Mutating a minibinder against a transposase

The target is a transposase from Enterobacteriaceae, possibly a single domain of it.

Target sequence: MEIKTRRETRQTLAQWFEEKGFQKAYQEAYQEAYQEAYQEVRQEFAQRFLNKGMSREDVAEMTNLSLAEIDKLIN

Starting minibinder: SALEKRRKRAEMFAGMSDEEIYKFLKAIAEKHKAKDAAKFRAKHAELLKEIDSKDFSIEEMAEAFERHEEGQEEMEKRDEAFDELFEEFQ

Co-folded model of the target and the binder:
């Protein structure tokens, strides 16, 4: 019977990260939060384009937001 | 020193379970993403205030927006969050 300590099963920090999937989970969580902030700024610009009289369709094309998203800003 | 920091981190992990290590590293990741998102929002809040106070034209706002889009694309191509975590872990 063999009992492995945590030190014996953990050869490098990089191997530990790969084995536990932490690196992928970290990158996914990081990208998700960053995308949320990015979309908020995109919406702030869209609001200002609308206020200057740009059409809904032109704002959607400029900002790459859907018309549904643009309509939420109007209301 | 770099060697001293590495030894301290190794000592910390030597006393922790796998679950404790996972929670610790996840907390660092959450801290880093919150900090980076806050910096991004703060930078663009200043730009938006300038746009409002100077009454930017549609053309000026389009130029500012395009710079924002270009900066976003470059940031998405980088894996800086992992590198920063790994360096702090070292």
């Amino acid at each position: 019977m063999e009992i492995k300590t945590r030190r014996e099963t953990r050869q490098t920090l990089a191997q530990w990260f790969e084995e536990k999937g932490f690196q992928k989970a970290y990158q996914e969580a990081y990208q998700e939060a960053y995308q949320e902030a990015y979309q908020e700024v995109r919406q702030e610009f869209a609001q200002r384009f609308l206020n200057k009289g740009m059409s809904r369709e032109d704002v959607a094309e400029m900002t790459n937001l859907s018309l549904a998203e643009i309509d939420k800003l109007i209301n | 020193s770099a060697l001293e920091k590495r030894r301290k981190r190794a000592e910390m992990f030597a006393g922790m379970s796998d679950e404790e290590i996972y929670k610790f590293l996840k907390a660092i990741a959450e801290k880093h993403k919150a900090k980076d998102a806050a910096k991004f929002r703060a930078k663009h809040a200043e730009l938006l205030k300038e746009i409002d106070s100077k009454d930017f034209s549609i053309e000026e706002m389009a130029e500012a927006f395009e710079r924002h889009e270009e900066g976003q694309e470059e940031m998405e191509k980088r894996d800086e969050a992992f590198d920063e975590l790994f360096e702090e872990f070292q």

All structures and binding effects here come from computer modelling, not from measurement.

Q: Is predicted binding increased, decreased or unchanged by the binder mutations L25F+R41K?

A: Essentially unchanged. In helix 2, Phe25 meets the target's Phe17 and Phe22 just as leucine does. Lys41 keeps arginine's salt bridge to target Glu40 but leaves Ala37. The pose moves, with similar chemistry at both positions. The starting design remains the template, the best design so far, on which each step builds.

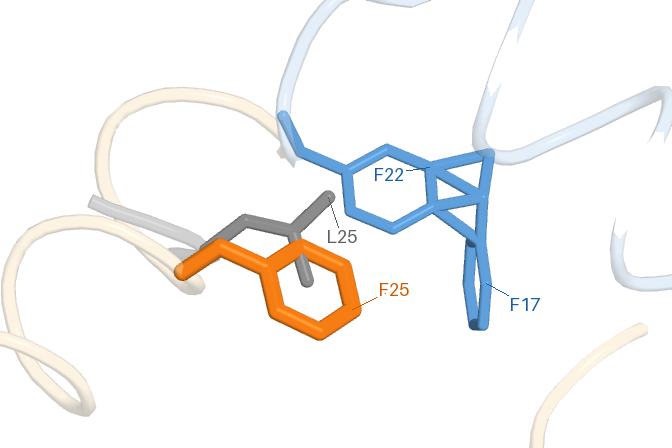
L25F (old side chain gray, new orange) beside target Phe17 and Phe22 (blue), with the old binder overlaid on the new pose. Each close-up shows one of several predicted models, with close polar atoms joined by dashes; the text goes by what most predictions agree on, which may be fewer bonds.

Q: What's the predicted binding verdict on A29L+E76L?

A: Favorable: stronger binding. In helix 2, Leu29 keeps alanine's contact with target Tyr26 and also reaches target Ala29. In helix 3, Glu76 has no steady partner, whereas Leu76 rests against target Gln31. Either leucine may help by burying more surface. Both enter the template.

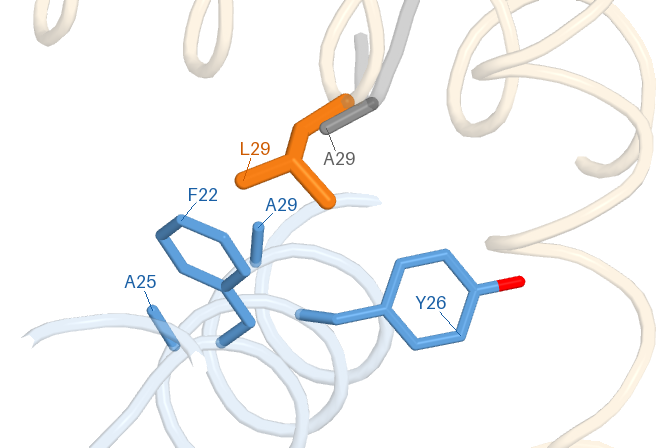
A29L with target Phe22, Ala25, Tyr26 and Ala29.

Q: Is the I28A+Q72M variant a weaker or stronger partner in the model?

A: Apparently neither. Binder position 28 makes no lasting contact with either side chain, and Met72, in helix 3, leans on target Tyr38 as glutamine does. The template stays.

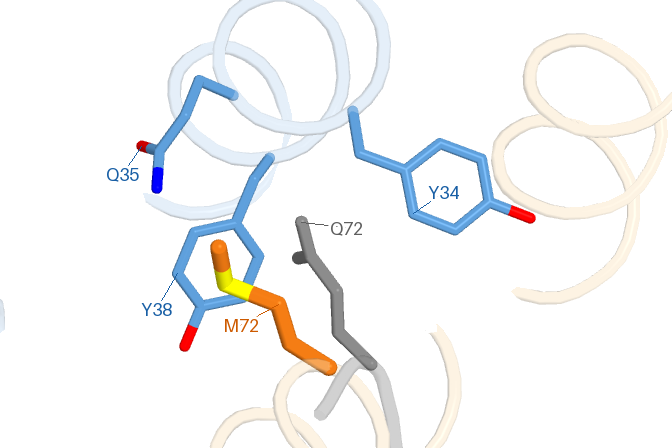
Q72M with target Tyr34, Gln35 and Tyr38.

Q: How would Q72V+R78N change predicted engagement with the target?

A: It leaves engagement about the same. Val72 also touches target Tyr38, suggesting that this contact tolerates varied side chains. At binder position 78, neither arginine nor asparagine holds the target. Neither mutation is kept.

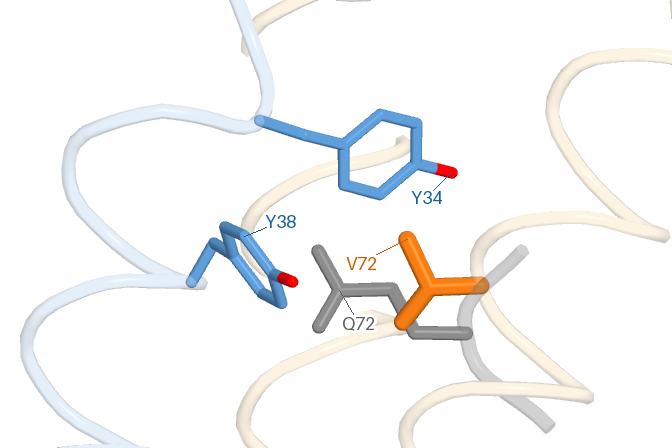
Q72V with target Tyr34 and Tyr38.

Q: Which direction does predicted binding move with F13L+D36N?

A: Nowhere; it stays roughly flat. Binder position 13, in helix 1, has no steady contact before or after. In helix 2, Asp36 hydrogen-bonds to target Tyr30 and touches Tyr30 and Tyr34; Asn36 retains only Tyr34, at no evident net cost. The template is unchanged.

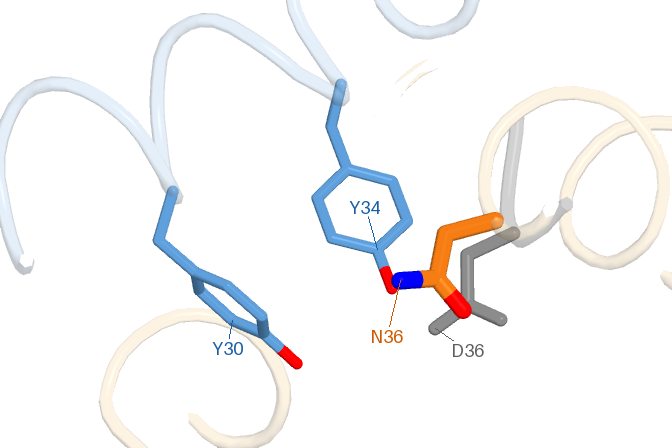
D36N with target Tyr30 and Tyr34, the old binder overlaid on the new pose.

Q: How would you classify the effect of L25E+A37K+F86M on predicted binding?

A: Increased. Glu25 keeps leucine's contact with target Phe22 and adds Trp16. In helix 2, Ala37 only grazes target Ala33, while Lys37 lies along Ala33 and Glu36 and forms a salt bridge with the latter. Position 86, in helix 4, has no steady partner either way. As the pose shifts, binder Lys33 pairs with target Glu32. Matching lysines to these glutamates plausibly helps, though no mutation is isolated. All three are carried forward.

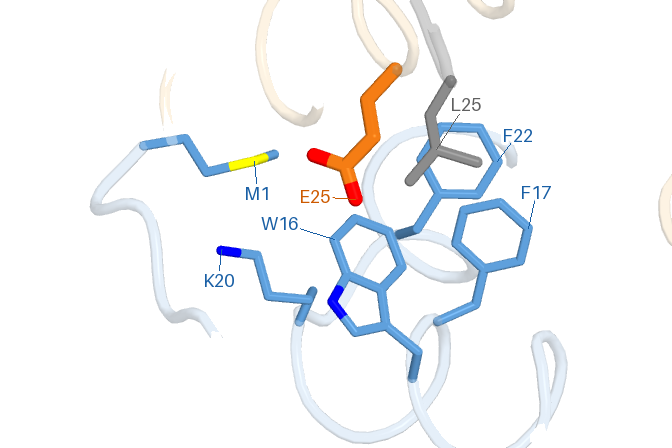
L25E with target Trp16, Phe17, Lys20 and Phe22, the old binder overlaid on the new pose.

Q: What's the model's binding verdict on R78A?

A: Indifferent: no real change. Ala78, in helix 3, touches target Tyr30 where arginine has no steady partner, but binder Leu76 leaves target Gln31. Gains and losses may cancel. The template keeps Arg78.

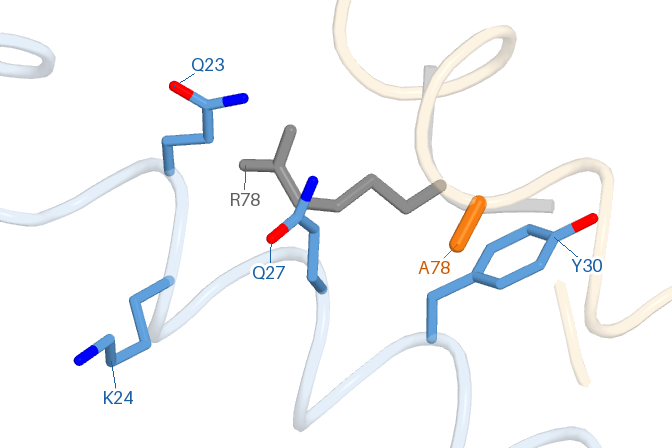
R78A with target Gln23, Lys24, Gln27 and Tyr30.

Q: Does D36N alone make a weaker or stronger predicted partner?

A: Stronger, it appears. Asp36 now simply rests on target Tyr30; Asn36 keeps that contact and hydrogen-bonds to Tyr26. The pose adjusts, bringing binder Ile28 and Phe89 against target Phe17. The neutral amide may suit the tyrosines in this arrangement, but the earlier flat result with F13L suggests that context matters. Asn36 joins the template.

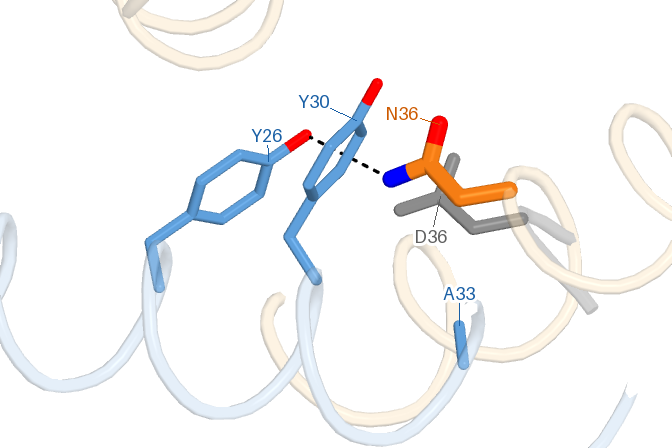
D36N with target Tyr26, Tyr30 and Ala33.

Q: How would L29W+M61V change engagement in the model?

A: It weakens engagement sharply. Leu29 nestles against target Phe22, Ala25 and Tyr26; Trp29 abandons them for Phe17 as the binder repositions. In helix 3, Val61 keeps target Phe49 and gains Phe45 but loses methionine's reach to Arg48 and Lys52. Tryptophan may be too bulky, valine too short, or both. The template stands.

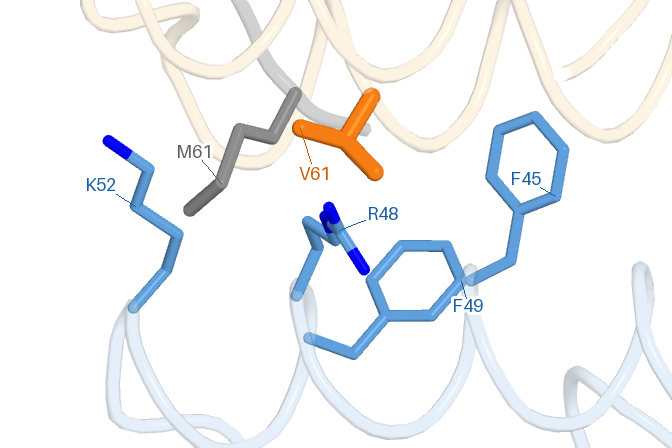
M61V with target Phe45, Arg48, Phe49 and Lys52.

Q: Which way does computed binding move with L29Y+F40L?

A: Downward. Tyr29 trades leucine's partners for target Ala29 alone. In helix 2, Leu40 keeps target Tyr34 and gains Ala37 but gives up phenylalanine's contacts with Tyr30 and Ala33. The pose moves again, hinting that large rings fit position 29 poorly, although Leu40 may share the blame. Both are dropped.

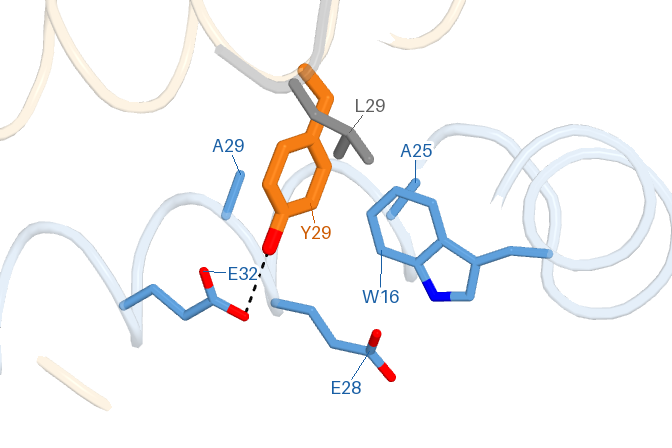
L29Y with target Ala25, Glu28, Ala29 and Glu32, the old binder overlaid on the new pose.

Q: Does K37M+F82Y+F89W increase predicted binding, decrease it or leave it unchanged?

A: It decreases it. Met37 touches target Ala33, Tyr34 and Ala37 but cannot replace lysine's salt bridge to Glu36. In helix 4, Tyr82 keeps target Gln23 and Tyr26, while Trp89 holds Leu13 but loses Phe17. The pose also shifts, so the lost charge is only one possible cause. The template stays.

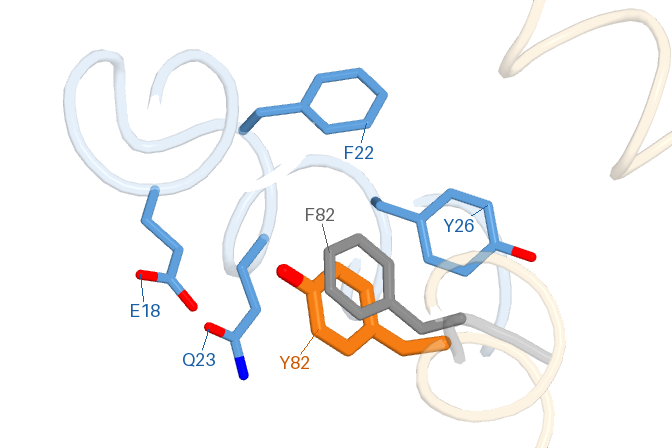
F82Y with target Glu18, Phe22, Gln23 and Tyr26.

Q: What's the computed binding verdict on L29A+L48H?

A: Unfavorable: much weaker binding. In a shifted pose, Ala29 retains target Ala25 but loses Phe22 and Tyr26. His48, in helix 2, keeps leucine's contacts with target Glu44, Phe45 and Arg48 and hydrogen-bonds to Glu44, but leaves Val41. Lost hydrophobic contact probably outweighs the new bond. Both leucines remain in the template.

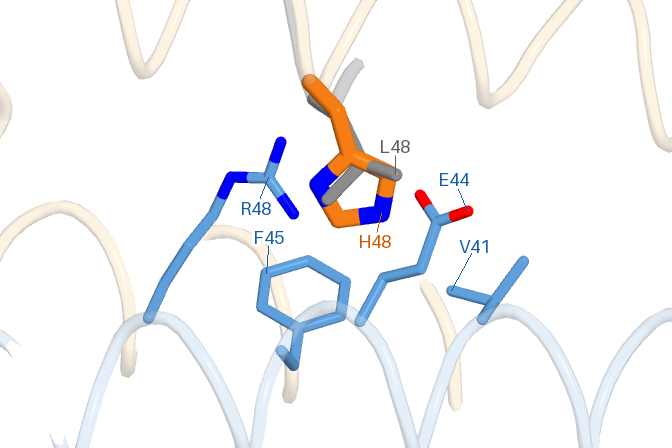
L48H with target Val41, Glu44, Phe45 and Arg48.

Q: Is the I58Q+A81V variant predicted to be a weaker or stronger partner?

A: Apparently neither. In helix 3, Gln58 gives up isoleucine's contact with target Phe49, stays beside Lys52 and Met54, and hydrogen-bonds to the Lys52 backbone, which may compensate. In helix 4, Val81 keeps target Tyr30 but loses Tyr26. Neither is adopted.

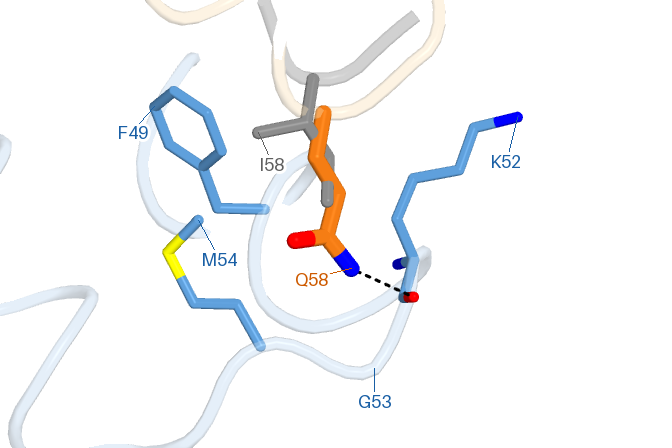
I58Q with target Phe49, Lys52, Gly53 and Met54.

Q: How would H44G+M61I+Q72M change modelled engagement?

A: It strengthens engagement. In helix 2, His44 touches target Ala37 and Val41, whereas Gly44 just brushes Val41. Ile61 retains methionine's contacts with target Arg48, Phe49 and Lys52 and adds Phe45. Met72 extends glutamine's contact with target Tyr34 to Tyr38. Binder Lys37 and Arg41 also gain salt bridges to target Glu40 and Glu44, respectively. Better aromatic coverage may contribute, but credit cannot be divided, and Q72M showed no benefit earlier with I28A. This becomes the template.

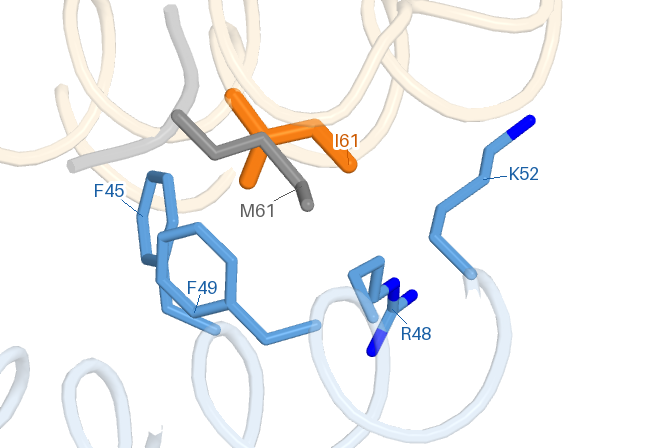
M61I with target Phe45, Arg48, Phe49 and Lys52.

Q: Which direction does modelled binding take with A81P+F82Y?

A: Neither; it stays about level. Pro81 keeps target Tyr30 but loses Tyr26, while Tyr82 adds Phe22 to its contacts with target Gln23 and Tyr26. This looks like an even trade, and the template is unchanged.

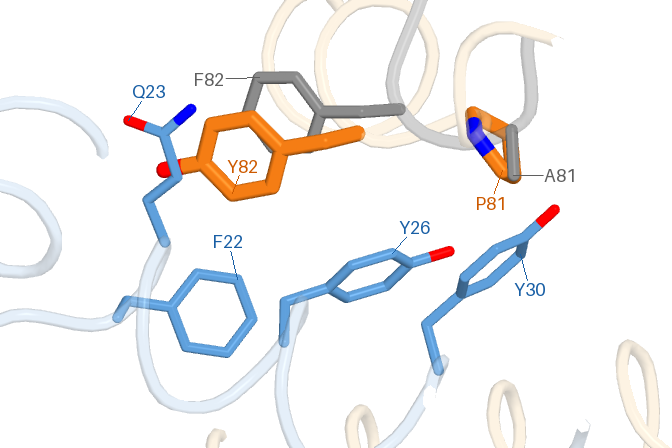
A81P+F82Y with target Phe22, Gln23, Tyr26 and Tyr30, the old binder overlaid on the new pose.

Q: How would you classify predicted binding with R41N+L48N+L85I?

A: Decreased. Asn41 replaces arginine's salt bridges to target Glu40 and Glu44 with a hydrogen bond to Glu40. Asn48 hydrogen-bonds to target Glu44 but loses Phe45. In helix 4, Ile85 keeps target Tyr26 but loses Phe22. The new bonds seem poor compensation for lost charge and hydrophobic contact. None is kept.

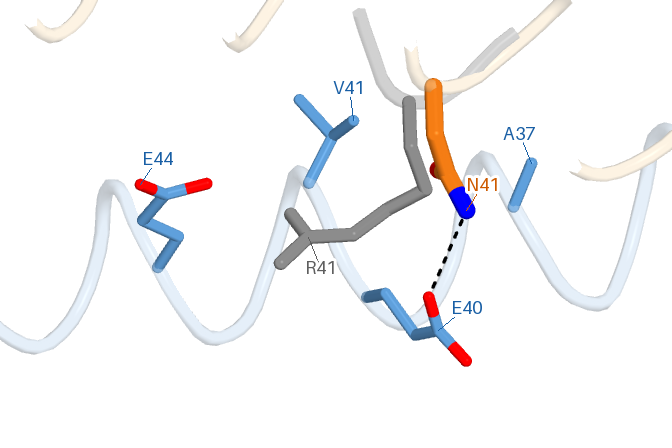
R41N with target Ala37, Glu40, Val41 and Glu44.

Q: What's the predicted binding verdict on R41K+H68A?

A: Favorable: stronger binding. Lys41 keeps the salt bridge to target Glu40 and the contact with Val41, but releases Ala37 and Glu44. In helix 3, Ala68 touches target Phe45 instead of histidine's partner, Val41, which binder Met72 now reaches. Binder Ile58 regains target Phe49 and Met54. The smaller residue may let helix 3 settle better, though neither mutation is tested alone. Both are kept.

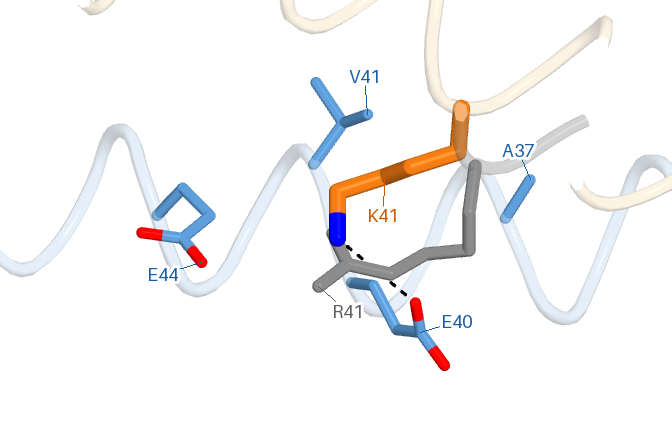
R41K with target Ala37, Glu40, Val41 and Glu44.

This last template is the best design overall, with a confidently modelled interface and far better predicted binding than the start. It carries L25E+A29L+D36N+A37K+R41K+H44G+M61I+H68A+Q72M+E76L+F86M.

Final minibinder: SALEKRRKRAEMFAGMSDEEIYKFEKAILEKHKAKNKAKFKAKGAELLKEIDSKDFSIEEIAEAFERAEEGMEEMLKRDEAFDELMEEFQ

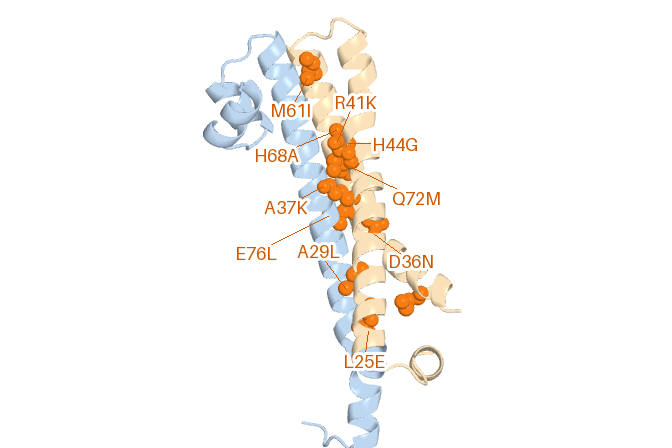
The final complex, with the target pale blue, the binder pale orange and side chains differing from the start as orange spheres.

The predictions favor hydrophobic coverage of the target's aromatic residues. Binder Leu29, Phe82 and Leu85 cover target Phe22 and Tyr26; Phe40, Met72 and Leu76 cover the stretch from Tyr30 to Tyr38; and Leu48, Ile61 and Phe65 gather around Phe45, with the latter two also on Phe49. Small residues at binder positions 44 and 68 accompany predicted gains.

Among polar contacts, the predictions favor binder Asn36 hydrogen-bonding to target Tyr26, and lysines at 33, 37 and 41 facing target Glu32, Glu36 and Glu40. Binder Asp52 and Asp55 pair with target Arg48 and Lys52, but remain untested.

The modelled losses argue against alanine or large rings at binder position 29, polar replacements for Leu48, and removing the positive charge at 37 or 41. Each warning comes from combined mutations, so treat it as an inference.